The target is pyridoxamine 5'-phosphate oxidase from Actinomycetes.

Target sequence: MREREKFLAEPRIATLAVRREGDAGPFTVPIWYHYEPGGDPWIVTYQKSRKSRLIELAGRFTLMVERVEPTLRHVSVEGPAEREDATWEQLRGIATRYMGEEGGRRFVEENWSSPEGQVLYRLRPERWVGQDVGALPGMRVAR

Starting minibinder: MTIKEFIKSIEDEELRSKAYSRFGAYFINGNDSAPKEIYEYKSGDKVLTIIYDYEKGLLTISLTDN

Predicted structure:
């Protein structure tokens, strides 16, 4: 298993980045995602959100995750988006990933009366960027 | 005080659970096409208010007397 996949497998808060129309810079927001090594990452969002509209227009998006402790590290994955209808299993899965079993169960009960308002975007990985760039061996900051 | 510390400090279990759930929902379920979303929950003498303010990029949580 690659280190970048292992890093993405932890339930981190990602930055979603997606192209906007015209000459504006990309749209970015913090977001939850689901990922298991060997598979494709995916997100779930309200089907009428700005995120959803922009992903539909661009046909692709980027997820980037990072940490600063114990070492500085980031992973970015980008590729085409595949739209799917979200299922209860997927909604429960991503909620459990970030909130645990009990918290996730309550989250699902409180936030969704049906999966129909949610859309899932599966990212087909085309480009990965990321390496462990933590403190260099032998480097110490005397401060 | 951090938002997570504030949520943990809420004595009412039901309101604490709602606050935790709404904190998480900011990252997945929000309608960011609207300028903001407001949620209120009442239990006993307390009102929990959560605001997602998409124009300011803020999530706020407050607990007030009913």
């Amino acid at each position: 298993m690659r280190e970048r996949e292992k890093f993405l497998a932890e339930p981190r808060i990602a930055t979603l980045a997606v192209r906007r129309e015209g000459d504006a810079g990309p749209f970015t927001v913090p977001i939850w995602y689901h990922y298991e090594p060997g598979g494709d990452p995916w997100i779930v969002t309200y089907q009428k959100s700005r995120k959803s509209r922009l992903i539909e227009l661009a046909g692709r998006f980027t997820l980037m995750v990072e940490r600063v402790e114990p070492t500085l590290r980031h992973v970015s994955v980008e590729g085409p988006a595949e739209r799917e209808d979200a299922t209860w299993e997927q909604l429960r899965g991503i909620a459990t990933r970030y909130m645990g079993e009990e918290g996730g169960r309550r989250f699902v009960e409180e936030n969704w009366s049906s999966p129909e308002g949610q859309v899932l975007y599966r990212l087909r990985p085309e480009r990965w960027v990321g390496q462990d760039v933590g403190a260099l061996p032998g480097m110490r900051v005397a401060r | 005080m951090t938002i997570k510390e504030f949520i943990k400090s809420i004595e009412d279990e039901e309101l604490r659970s709602k606050a935790y759930s709404r904190f998480g929902a900011y990252f997945i379920n929000g309608n960011d096409s609207a300028p903001k979303e407001i949620y209120e929950y009442k239990s006993g003498d307390k009102v929990l208010t959560i605001i997602y303010d998409y124009e300011k990029g803020l999530l706020t949580i407050s607990l007030t007397d009913n």

All structures and binding changes here are computed predictions, and none has been observed experimentally.

Round 1 makes A25R in the binder's second helix, and the replacement is predicted to strengthen binding. The alanine sits against target F107, whereas the arginine only grazes that ring. The new contacts appear elsewhere: binder K4 hydrogen bonds to the backbone of target Y98, and binder R16 pairs with target E102, though it also nears the like charge of target R106. Binder S21 loses its hydrogen bond to target E110, and binder I28 leaves target W112. The benefit may come from a resettling of the interface. This design becomes the parent, the best so far and the base for further replacements.

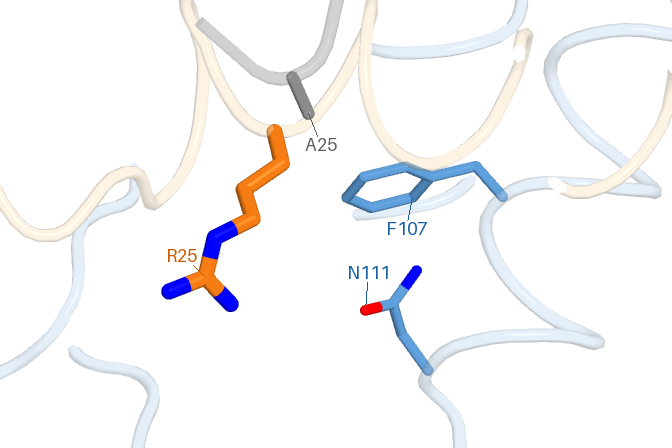
A25R beside target F107 and N111, with the old side chain in gray, the new one in orange and target residues in blue. Here and below, any dashes link polar atoms that lie close in one sampled model; the text follows the consensus of the predictions, so the two can differ.

Round 2 combines S17E/F27L, both in the second helix, and is expected to reduce affinity sharply. In the parent, binder S17 hydrogen bonds to target E110 and touches R106. Binder F27 lies against target I13, P30 and W32, with a main-chain hydrogen bond to W32. The variant cannot be placed reliably on the target. Glutamate might repel E110, and leucine might cover the hydrophobic patch less well, but the two effects cannot be separated. The parent stays.

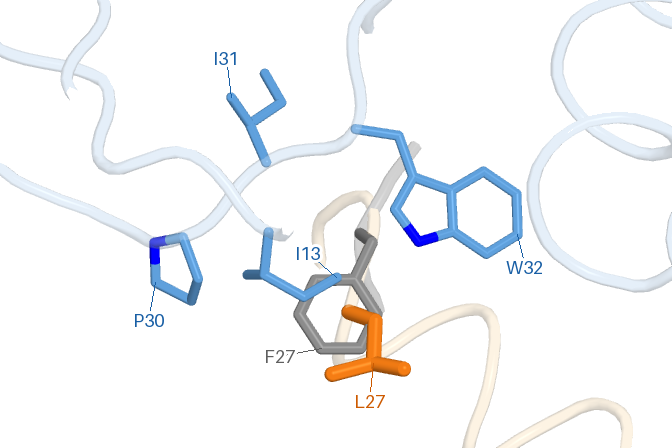
F27L with target I13, P30, I31 and W32.

In round 3, I28W, at the end of the same helix, gives what is expected to be a much weaker binder. The isoleucine fits among target W32, I94, A95 and F107. With tryptophan there is no dependable bound structure, which suggests that this hydrophobic pocket cannot take so large and rigid a side chain. I28 is retained.

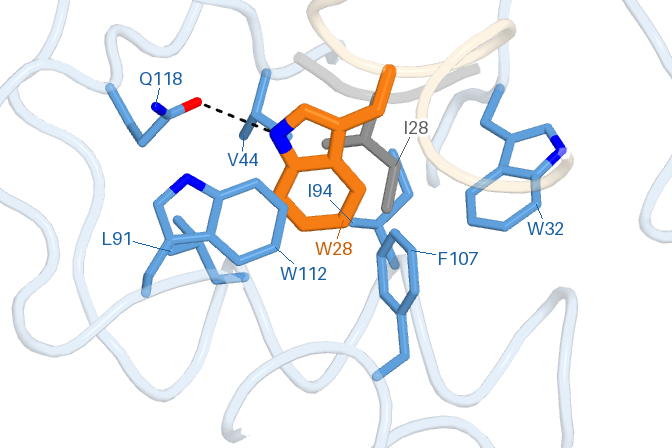
I28W among target residues including W32, I94, F107 and W112.

Round 4 tries S17P, which ranks lower than the parent. Proline still touches target R106 but has no hydroxyl to bond with E110. The salt bridge from binder E13 to target R106 disappears, as do hydrogen bonds from binder Y20 to target E102 and from binder D32 to the backbone of target K51. Proline also lacks the amide hydrogen that a helix uses, so local distortion may contribute. It is not kept.

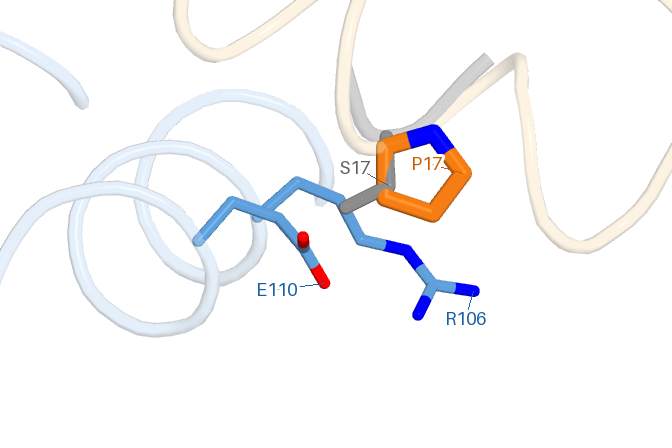
S17P with target R106 and E110.

Round 5 brings N29S, in the loop after the second helix, and is predicted to bind better. The asparagine contacts target T45, Y46 and Q118 and hydrogen bonds to Q118, while the serine only brushes them. Meanwhile, binder R25 settles onto target F107 and gains a hydrogen bond to N111. Perhaps the smaller residue lets the helix seat more comfortably, making up for the lost bond. The parent now carries A25R/N29S.

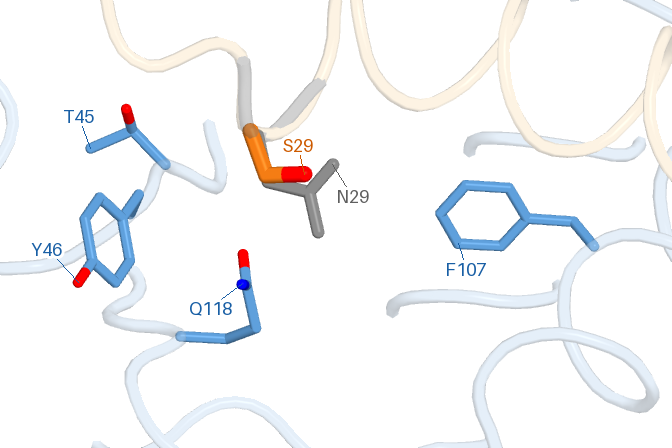
N29S near target T45, Y46, F107 and Q118.

Round 6 pairs R16E/I28M in the second helix and is predicted to weaken binding greatly. Binder R16 forms a salt bridge with target E102 while lying near R106, and binder I28 fills the pocket of target W32, V44, I94, A95 and F107. No trustworthy complex emerges for the variant. The charge reversal could repel E102, and flexible methionine could fit less snugly than branched isoleucine. Either or both may be responsible, and neither goes forward.

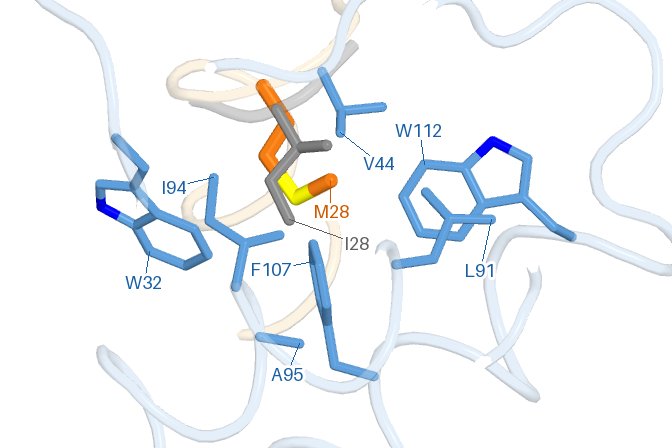
I28M among target residues including W32, V44, I94, A95 and F107.

With F23L in round 7, predicted binding is essentially unchanged. Leucine reaches target W32 and M99 from the second helix just as phenylalanine does, although binder R25 slips off target F107. A hydrophobic side chain seems to be enough here, with no need for an aromatic ring. As there is no clear gain, the parent keeps F23.

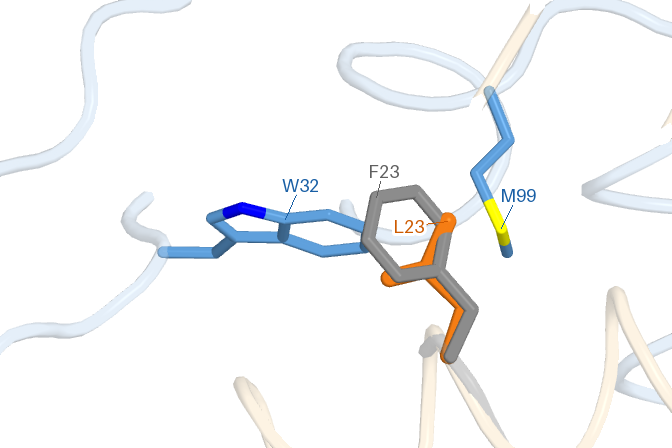
F23L against target W32 and M99.

Round 8 introduces K18Y in the second helix, and it ranks far lower. Lysine lies along target E110 and forms a salt bridge with it, but the neutral tyrosine hardly reaches it. Binder E13 also loses target R106, and binder K4 loses its bond to the backbone of target Y98. New hydrogen bonds form from binder S17, S21 and R22 to target R106, E110 and N111, respectively, but apparently do not compensate for the missing charge pairs. K18 stays.

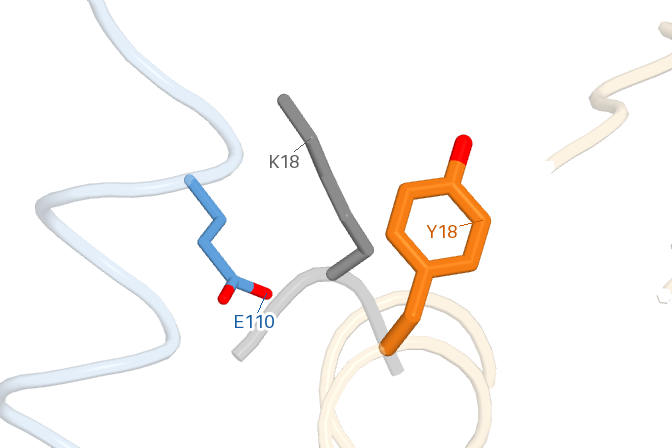
K18Y next to target E110.

Y20G, in round 9, is expected to be a far weaker binder. From the middle of the second helix, the tyrosine spreads over target M99, E102, G103 and R106 and hydrogen bonds to E102. Glycine retains only a faint contact with M99, and the salt bridge from binder R16 to target E102 goes too. Gains elsewhere, such as binder Y26 meeting target P30, do not rescue it. The likely costs are lost buried surface and a less stable helix, so the parent is unchanged.

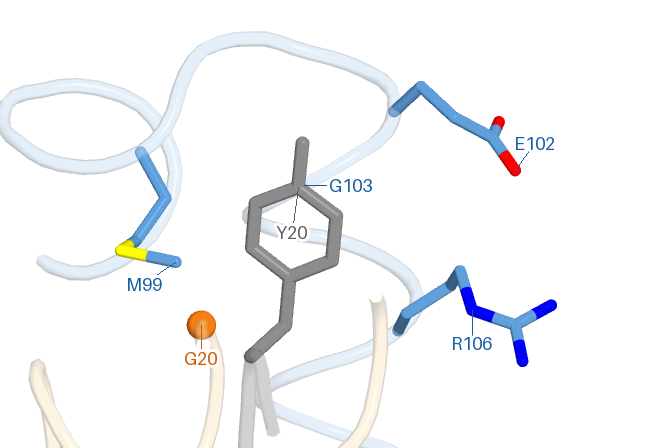
Y20G with target M99, E102, G103 and R106.

Round 10 tests S17M, which is predicted to reduce affinity substantially. Serine sits against target R106 and E110 and hydrogen bonds to the latter. Methionine gives up that bond and lies against E102 and R106 instead. Binder E13 fits less closely against target R106, and binder Y20 loses its hydrogen bond to target E102. A long nonpolar chain appears to disturb this charged surface, and it is dropped.

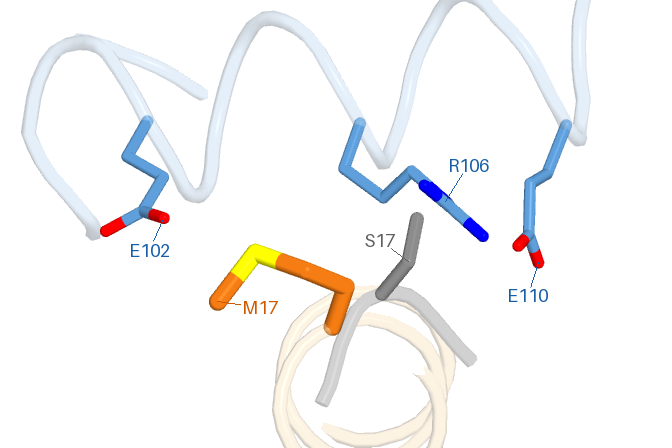
S17M with target E102, R106 and E110.

In round 11, E13R, near the start of the second helix, is predicted to bind much worse. The glutamate rests on target R106 and forms a salt bridge with it, whereas arginine puts a positive charge beside another. Binder Y20 also loses contact with target M99. Turning attraction into repulsion is the most plausible cause, and E13 remains.

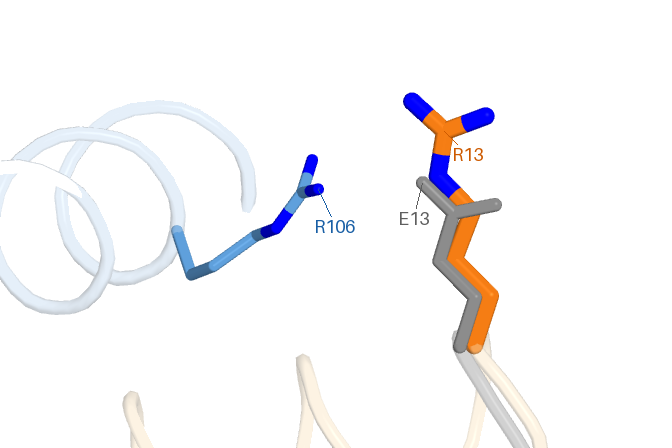
E13R facing target R106.

Round 12 makes S17R and ranks well below the parent. Arginine trades the serine's hydrogen bond to target E110 for a salt bridge, which looks attractive in isolation. As with methionine, however, binder E13 loses its close fit to target R106 and binder Y20 its bond to target E102. Taken with proline, these results suggest that the position needs a small, polar side chain that leaves its neighbors undisturbed. Serine is kept.

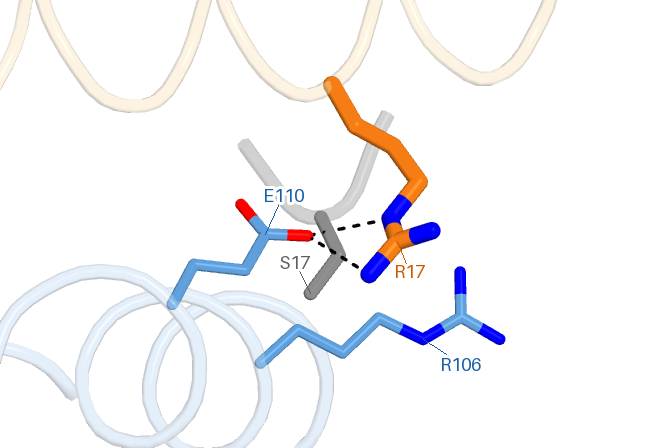
S17R with target R106 and E110.

Round 13 joins S33D/L63I and is expected to enhance affinity. Binder S33, in the loop after the second helix, only skims target K48 and R50, while the aspartate forms a salt bridge with target R53. An acid suits this basic stretch of the target. Binder position 63, in the third strand, has no lasting target contact as either leucine or isoleucine. The salt bridge is the more visible explanation, but neither replacement is tested alone, so the credit belongs to the pair. Both enter the parent.

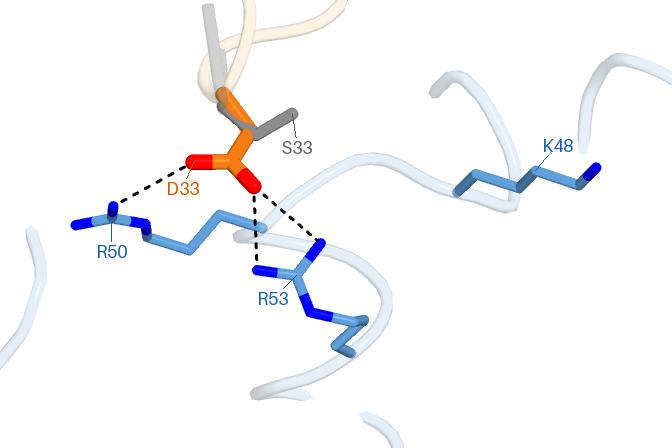
S33D near target K48, R50 and R53.

In round 14, N66Q at the binder's C-terminus is predicted to weaken binding markedly. Neither amide side chain has a persistent contact with the target. Binder R25 lies less closely against target N111, but the contacts do not explain so large a drop from so mild a replacement. The parent stands.

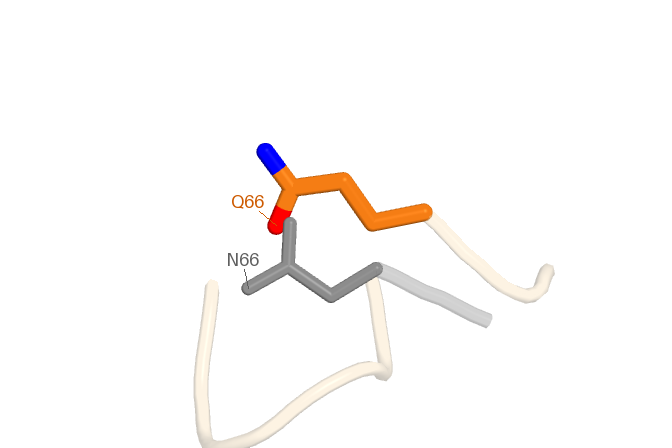
N66Q, with no target residue close enough to be drawn.

Round 15 combines Y26F/P35D, giving what is expected to be a much weaker binder. Neither binder Y26, in the second helix, nor P35, in the following loop, holds on to the target in the parent, yet the variant has no reliable binding mode. Losing the hydroxyl or the proline's rigidity might alter the binder's own shape, though this is conjecture and cannot be pinned on either. Both are discarded.

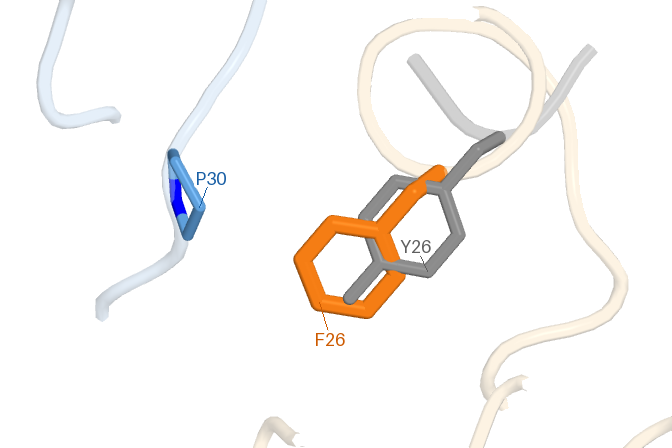
Y26F near target P30.

G57A in round 16 ranks lower. The position lies at the start of the binder's third strand and makes no consistent target contact before or after. Glycine may allow a backbone geometry that alanine finds awkward, but the interface offers no explanation. G57 stays.

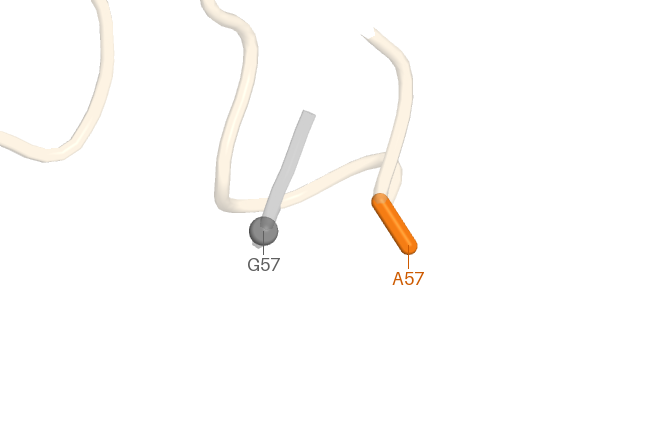
G57A, with no target residue within drawing range.

Round 17 tries K8Q in the binder's first helix, and it is predicted to bind far worse. Neither lysine nor glutamine engages the target steadily. Elsewhere, binder D32 loses contact with the target's F27, but how that follows from the replacement, or why the penalty is so large, is unclear. The lysine is retained.

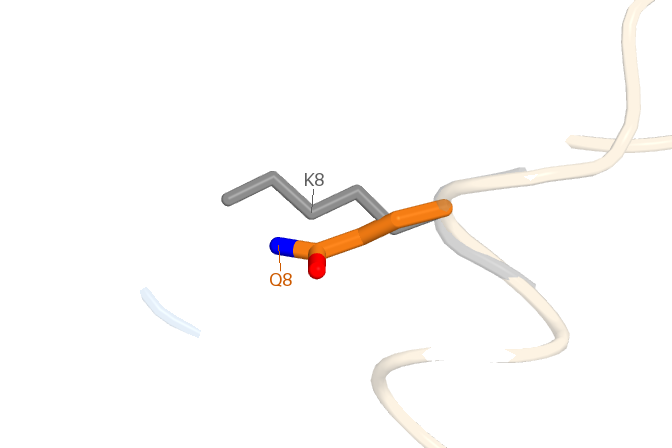
K8Q, with no target residue near enough to show.

Round 18 makes D45N in a binder loop and is expected to reduce affinity severely. The aspartate has no stable target contact, yet the asparagine variant cannot be positioned with any certainty. The charge might support the loop's structure, but the contacts give no answer. The parent is kept.

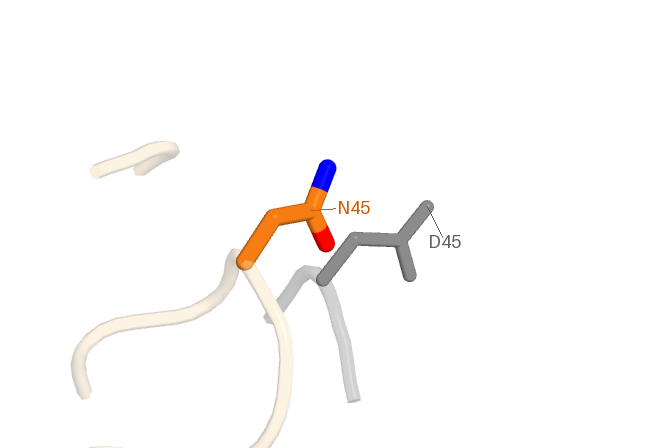
D45N, with no target residue close enough to appear.

The best design overall is the one from round 13, carrying A25R/N29S/S33D/L63I. It is predicted to bind far better than the starting design, and its interface is modelled with confidence.

Final sequence: MTIKEFIKSIEDEELRSKAYSRFGRYFISGNDDAPKEIYEYKSGDKVLTIIYDYEKGLLTISITDN

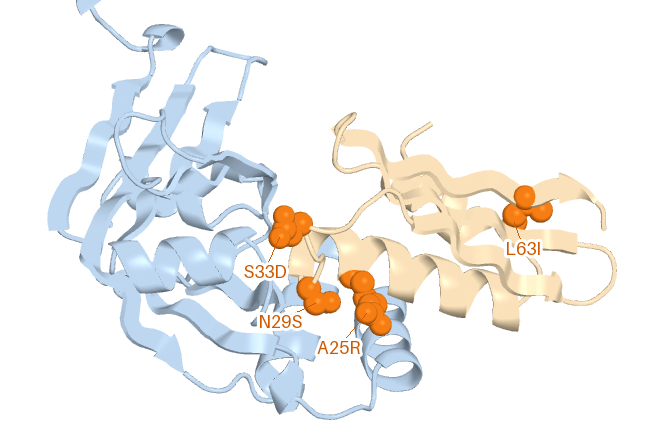
The whole final complex, with the target in pale blue, the binder in pale orange and side chains that differ from the start as orange spheres.

For this target, the predictions favor a helix with a hydrophobic end and a charge-matched face, followed by an acidic loop. At the hydrophobic end, binder I28 fills the pocket around target W32, V44, I94, A95 and F107, where tryptophan is poorly tolerated. Binder F27 covers target I13, P30, I31 and W32, although its importance is not tested separately. Binder position 23 accepts phenylalanine or leucine against target W32 and M99, and position 20 favors the broad ring and hydroxyl of tyrosine over target M99 and E102.

On the charged face, the preferred arrangement is an acid at binder 13 for target R106, with a small hydrogen-bonding serine at 17 and a base at 18 for target E110. Binder R16 adds a pairing with target E102, and arginine is favored over alanine at binder 25, beside target F107 and N111. In the loop, serine outranks asparagine at binder 29, while binder D32 and D33 meet the target's basic R50, K51 and R53.

The predictions argue against reversing or removing the charge pairs, putting proline or a long side chain at binder 17, and stripping the ring from 20. They also caution against treating positions outside the interface as free to change, since replacements at binder 8, 45, 57 and 66 all lower predicted affinity without a direct contact to account for it.